The target is the immunity protein Tsi6 family protein from an unclassified Microbulbifer.

Target sequence: MNYSDVEDCADRALEAVVGLESKHGKSPVLESIKNQMIFVRDNARVGKNPVDELPDGKSFTFGILSSREFASPEELLVKEKLNRVARLLF

Starting nanobody (both chains numbered sequentially): QVQLQQSGGGLVQAGGSLRLSCAASGRDVSYLWFGWFRQAPGKEREFVGGIIGGDDYTTYADSVRGRFTISRDDAKATVYLQMNSLKPEDTAVYYCATKDDGLIGTKPENYAIWGQGTQVTVSS

Computed backbone of the complex, before any changes:
């Protein structure tokens, strides 16, 4: 795993999610995805595999949530950024 | 704060079917992951399956895959466990649970919010 790439990719995805919040308001879905990207970024920043750092039994949902909830052209661009994070983690 | 009220359950012969319900109240729960667990006498609580959103994504323990189906009615804030082809080894107290961290969870320790439990007894 390239931790620098994971950190950068997660940070850019986080930035994009915050942008959606600024334009459209907060939501539980956006809050969840935002918190997941912070977790990924902060663990990668210190050289830890974010998947391994989740408590035993837990798994990320940002891919599922974005696939279900993101439909507008702007949202689909953010979904693409999240998909890049997923490709680096899995 | 989310509260979970369970219903359904009971006694059924092997090969039979039951549907359990788990009604959520308190706040909007439409984006939460819900898990079903069961605890047989003398055993630890084990993951049965879970769902996020409508029927978009479900996962199941190997022991129930193909026999149990989890579904959700967002308008009623209710999660269902449809149990078919029941076996005596399915006898347990069944629990629904949820959590507010936005993640999938497969272990009881992952959850802070639990239903009261529903007894399912499958006779030979």

All structures and outcomes here were computed, with each change judged from a predicted interface rather than measured.

The first design combined Y31I, D55G and T106D. Y31 in CDR1 lay against the target's P28 and V29, D55 in CDR2 had no steady contact, and T106 in CDR3 hydrogen-bonded to the target's G57 backbone. The binding call was a large predicted loss. No reliable complex emerged to explain it, and the starting nanobody remained the incumbent.

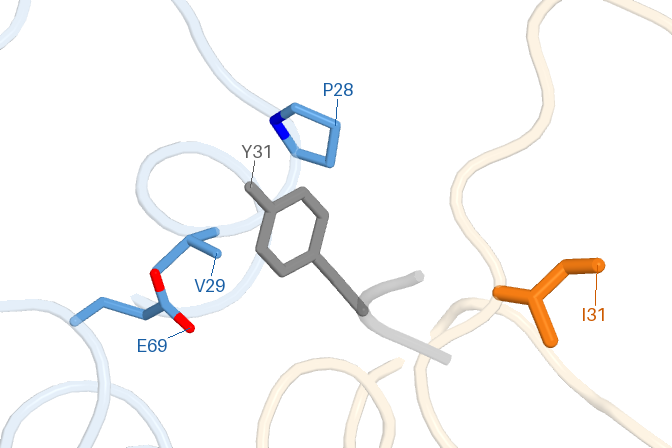
Y31I near target P28, V29 and E69, overlaid on the earlier pose, with the old side chain gray, the new one orange and target residues blue. Only one of the repeated predictions is pictured each time, with dashes for its possible hydrogen bonds; the text follows the consensus of the predictions, so the two can differ.

Next came G54Q, Y57V and L103H. G54 grazed the target's R68, Y57 rested on its I64, and L103 sat against its Q36, K58, S59 and F60. Compared with the incumbent, this binder showed a large loss of predicted affinity. Its placement was uncertain, though altering two hydrophobic side chains at the interface was a plausible cause.

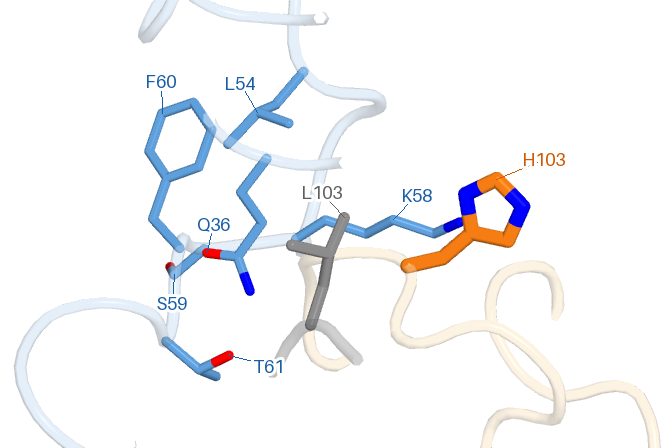
L103H overlaid on the earlier pose, with target Q36, L54 and K58 to T61.

K99D, T106D and Y111F were all in CDR3. K99 sat near the target's K58, T106 bonded to its G57, and Y111 had no steady contact. The binder ended up binding better in the prediction and became the incumbent. D99 formed a salt bridge with K58, D106 kept the backbone-to-backbone bond to G57, and the binder's N110 gained a backbone hydrogen bond to K58. F111 made no steady contact either. Turning repulsion into attraction seemed the likeliest reason, although no change was isolated.

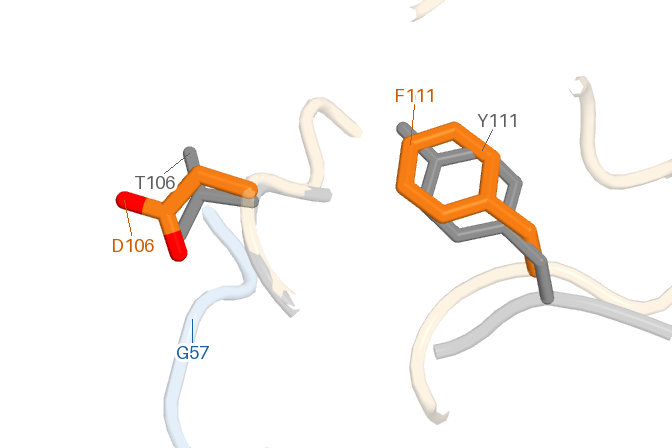
T106D and Y111F, with target G57.

Another design carried G54Q, D101N and I104L. G54 brushed the target's R68, D101 paired with its K58, and I104 lay on its S59 and T61 while bonding backbone to backbone with S59. The set greatly weakened predicted affinity, leaving no trustworthy pose. Asparagine cannot form a salt bridge, and leucine branches differently from isoleucine, so either could have contributed, as could G54Q.

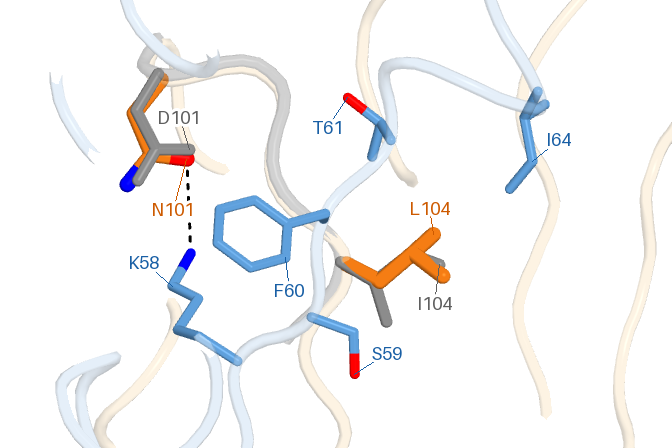
I104L and D101N, with target K58 to T61 and I64.

Y31F, D101G and L103N altered the ring on the target's P28 and V29, an acid paired with its K58, and the leucine against its Q36 and K58. Modelled binding was sharply reduced, and the complex was unresolved. Y31F removed only a hydroxyl, so I would suspect the lost charge and hydrophobic bulk in CDR3 first.

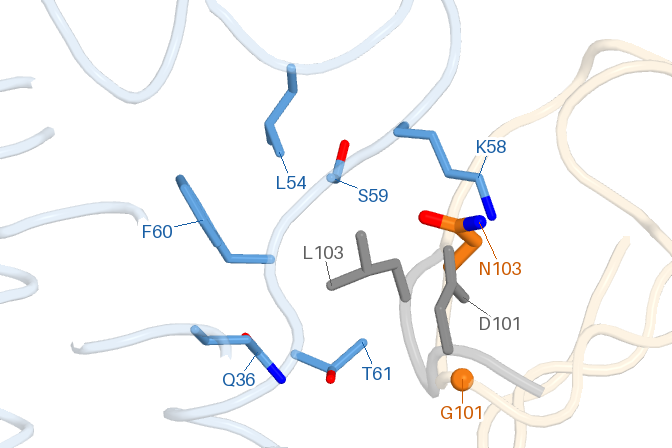
L103N and D101G overlaid on the earlier pose, with target Q36, L54 and K58 to T61.

I104S and D106Q changed residues whose backbones bonded to the target's S59 and G57, respectively; I104 also covered S59 and T61. Weaker binding was computed. Both backbone bonds survived and S104 added a hydrogen bond to the S59 backbone, but the packing was gone. The polar contact apparently did not make up for isoleucine's surface, though D106Q also removed a charge.

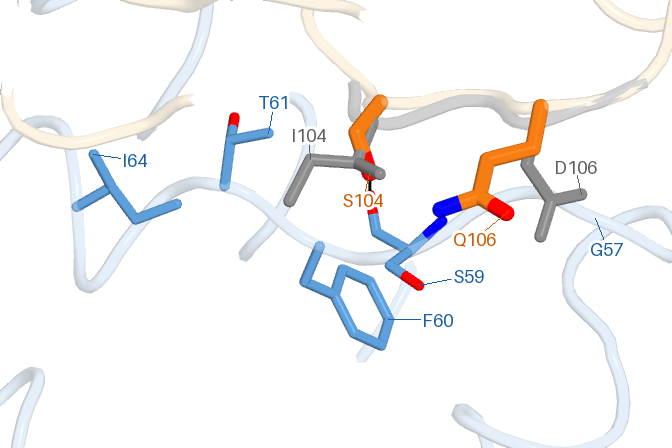
I104S and D106Q, with target G57, S59 to T61 and I64.

Y31R and N110Y were tried together. Y31 touched the target's P28 and V29, while N110 lay along its G57 and K58, hydrogen-bonding to its D56 and K58. The predicted call was a loss. R31 traded P28 for a salt bridge with the target's E69, and Y110 reached its P55, with further contacts appearing around CDR1. However, the bond to K58 disappeared, D106 lost its bond to the target's G57, and K107 no longer lay against the target's D56 and G57. The bulky tyrosine may have displaced this part of CDR3.

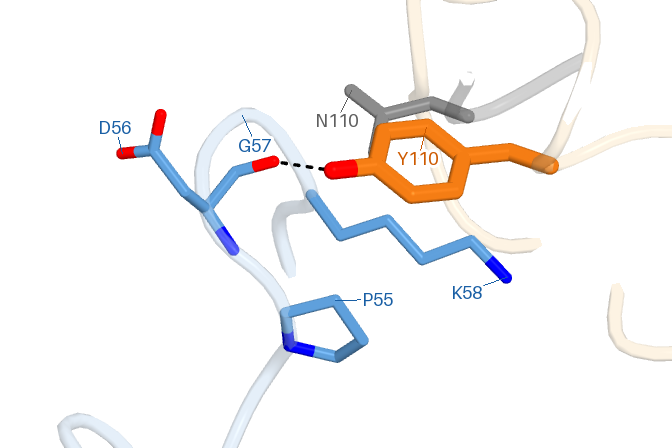
N110Y, with target P55 to K58.

D106L, K107R and N110E all faced the target's D56 to K58 loop, where D106 bonded to G57, K107 formed a salt bridge with D56, and N110 made hydrogen bonds. Relative to the incumbent, expected affinity fell steeply. No dependable pose was found. Arginine kept the charge, but a glutamate near the target's D56 could have been repelled.

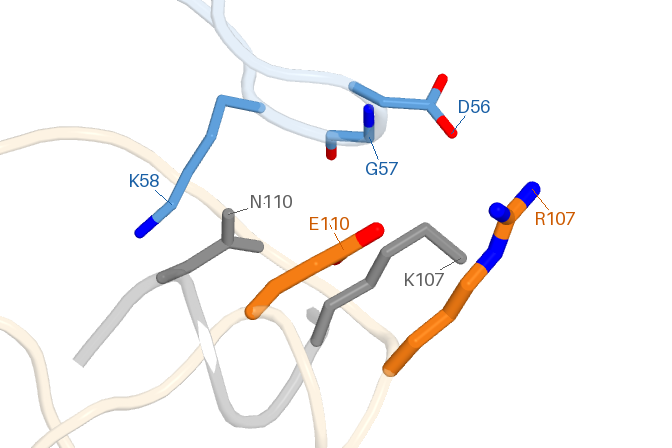
N110E and K107R, with target D56, G57 and K58.

Then came Y31I, I52L and D55S. Y31 rested on the target's P28 and V29, I52 in CDR2 touched its T61, I64 and L65, and D55 had no steady partner. This binder was predicted to bind better and took over as incumbent. I31 kept both contacts and added L65, L52 narrowed to I64, and S55 skimmed the target's R68. The binder's D56 lost its salt bridge to R68. The aliphatic pair may have fitted these hydrophobic helical residues better. Y31I had also been in the first design, so its companions evidently mattered.

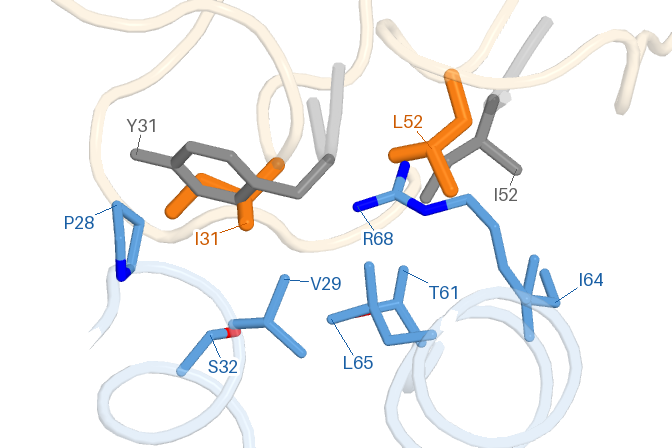
Y31I and I52L, with target P28, V29, S32, T61, I64, L65 and R68.

D99S, I104N and G105S replaced an acid paired with the target's K58, the isoleucine on its S59 and T61, and a glycine in faint contact with its G57 and K58. Predicted affinity weakened greatly, without a credible pose. Giving up a salt bridge and hydrophobic packing together was probably costly.

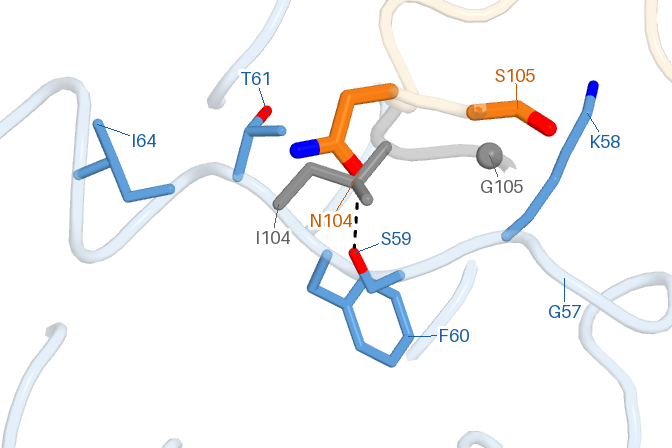
I104N and G105S, with target G57 to T61 and I64.

S55G and A112D involved peripheral positions: S55 just reached the target's R68, and A112 in CDR3 had no steady contact. Modelled binding improved, making this the incumbent. G55 still only grazed R68, and D112 found no steady partner. L52 picked up the target's L65, while G102 lost a hydrogen bond to its T61 and L103 lost contact with its K58. These shifts did not clearly explain the gain.

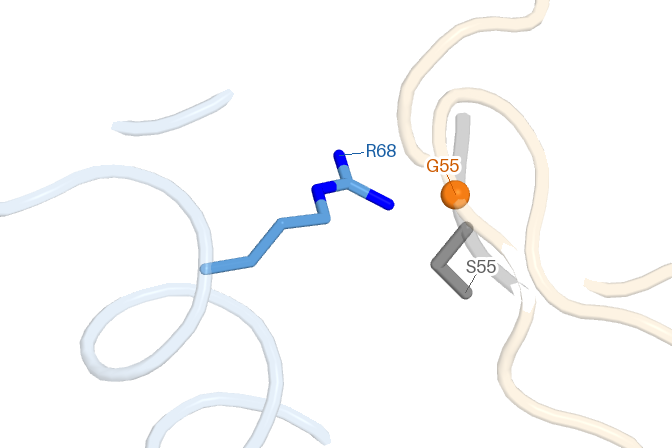
S55G, with target R68.

L52G and I104V shortened the side chain on the target's I64 and L65 and the one on its S59 and T61. Much weaker binding was computed, with no settled pose. Valine lacked just one carbon, whereas glycine removed the whole side chain, making L52G the stronger suspect.

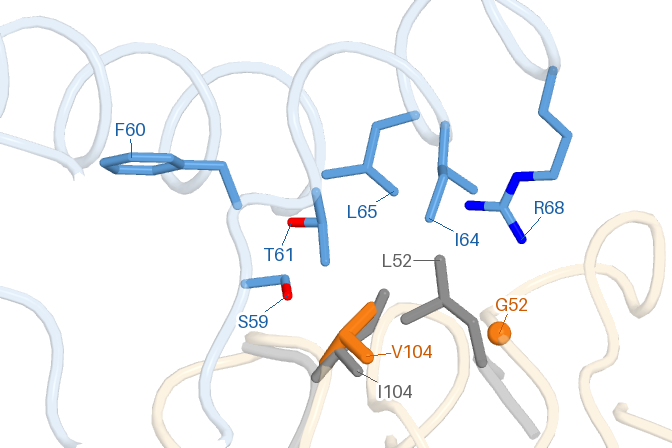
I104V and L52G, with target S59 to T61, I64, L65 and R68.

I31Y, G55F and Y57S followed. I31 touched the target's P28, V29 and L65, G55 brushed its R68, and Y57 lay on its I64. The call was a large loss of predicted binding. F55 reached I64, L65 and R68, but Y31 kept only V29 and S57 scarcely met I64. The binder's S30 also lost a backbone hydrogen bond to R68, and L52 left L65. The new ring at 55 seemingly could not replace the packing lost around it.

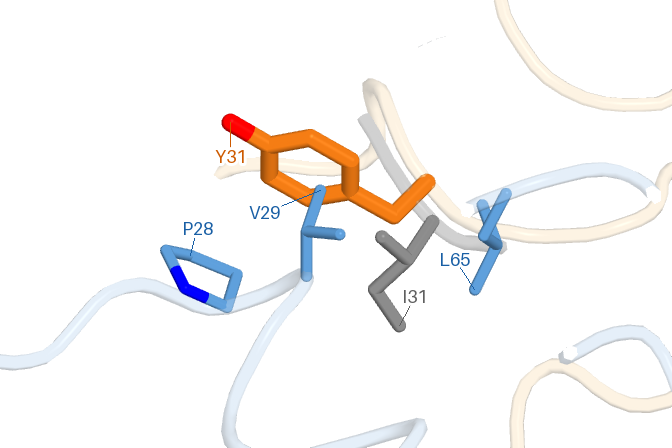
I31Y, with target P28, V29 and L65.

I31Y and L52I restored two starting residues, replacing the isoleucine on the target's P28, V29 and L65 and the leucine on its I64 and L65. Against the incumbent, the binder showed far lower predicted affinity. Y31 touched the target's P28 and S32, I52 touched its T61 and I64, and neither reached L65. This supported I31 and L52 as a pair, perhaps for covering L65, without separating their contributions.

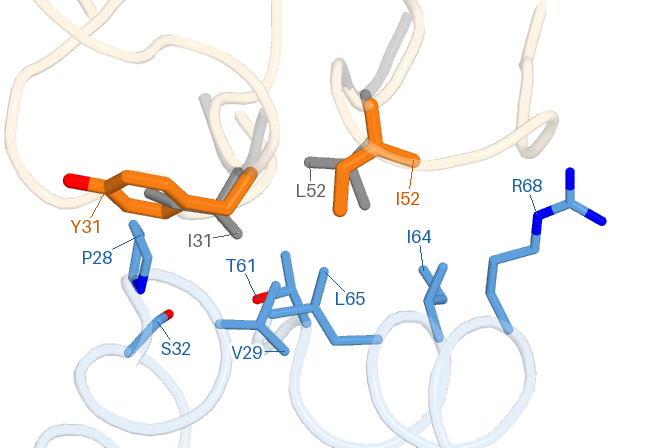
I31Y and L52I, with target P28, V29, S32, T61, I64, L65 and R68.

S30G, G54P and D106P altered a residue hydrogen-bonded to the target's R68, a glycine grazing R68, and the backbone partner of its G57. The binder ended up far worse in predicted binding and could not be placed reliably. Proline restricts the backbone and has no amide hydrogen to donate, which may have upset either loop.

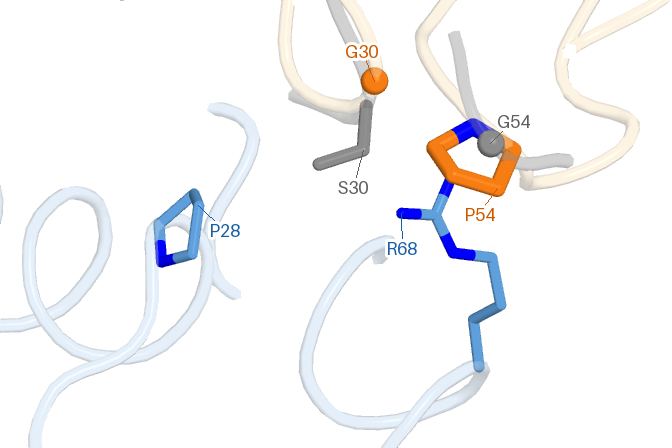
G54P and S30G overlaid on the earlier pose, with target P28 and R68.

G54S and Y57H changed the glycine beside the target's R68 and the ring on its I64. The pair weakened predicted affinity. H57 still touched I64, and S54 lightly met the target's R68 and E69. But S30 and G53 lost their backbone hydrogen bonds to R68, and L52 lost the target's L65, suggesting that a side chain at 54 or the smaller ring had shifted the fit.

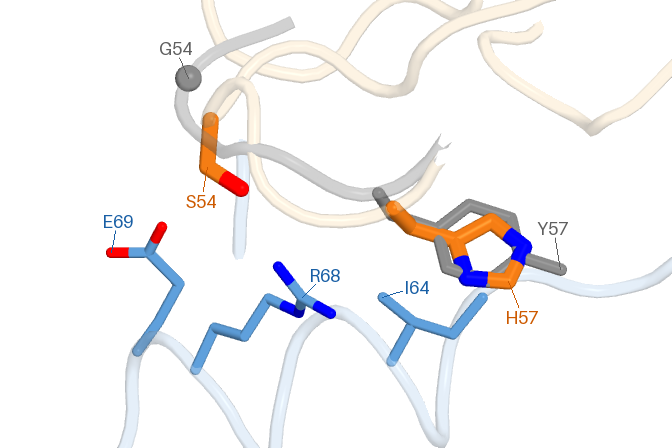
Y57H and G54S, with target I64, R68 and E69.

G105K and K107E replaced the glycine skimming the target's G57 and K58 and the lysine paired with its D56. Modelled binding was greatly reduced. With no reliable pose the cause was uncertain, but both changes could have put like charges together, K105 near K58 and E107 near D56.

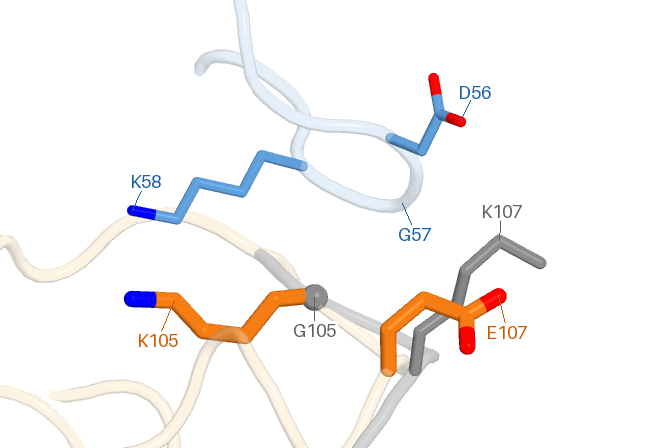
K107E and G105K, with target D56, G57 and K58.

The best design overall was the one that added S55G and A112D. It differed from the start by Y31I, I52L, D55G, K99D, T106D, Y111F and A112D, and was predicted to bind far better, with a confidently modelled interface. It contained all three changes from the first design, a reminder that a combination's result need not carry over to another background.

Final sequence: QVQLQQSGGGLVQAGGSLRLSCAASGRDVSILWFGWFRQAPGKEREFVGGILGGGDYTTYADSVRGRFTISRDDAKATVYLQMNSLKPEDTAVYYCATDDDGLIGDKPENFDIWGQGTQVTVSS

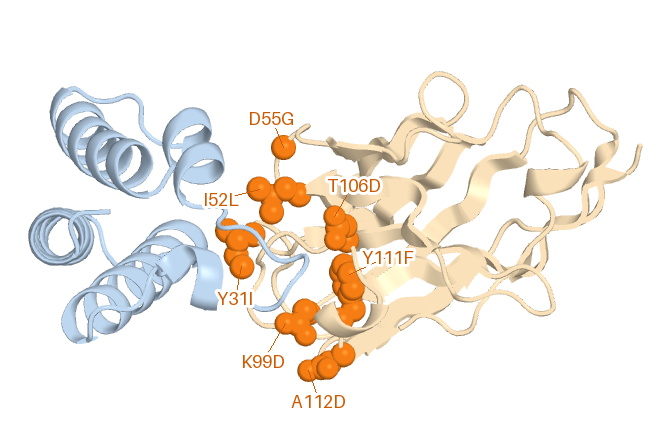
The final complex, with the target pale blue, the binder pale orange and side chains that differ from the start as orange spheres.

On the target's helices, the predictions favored hydrophobic packing: binder I31 against P28, V29 and L65, L52 against I64 and L65, and Y57 against I64. The target's R68 was held by backbone hydrogen bonds from S30 and G53, and every design that replaced the neighboring G54 fared worse.

Along the target's D56 to T61 loop, they favored matched charges and backbone pairing from CDR3. Acids at 99 and 101 met the target's K58, and K107 met its D56. I104 and D106 bonded to its S59 and G57 backbone, with a compact, polar N110 alongside and hydrophobic side chains at 103 and 104.

The predictions argued against like charges near the target's D56 or K58, shrinking or adding polarity to the hydrophobic contacts, prolines at binder positions 54 and 106, and extra bulk at 55 or 110. Since every change came with others, these remain inferred preferences.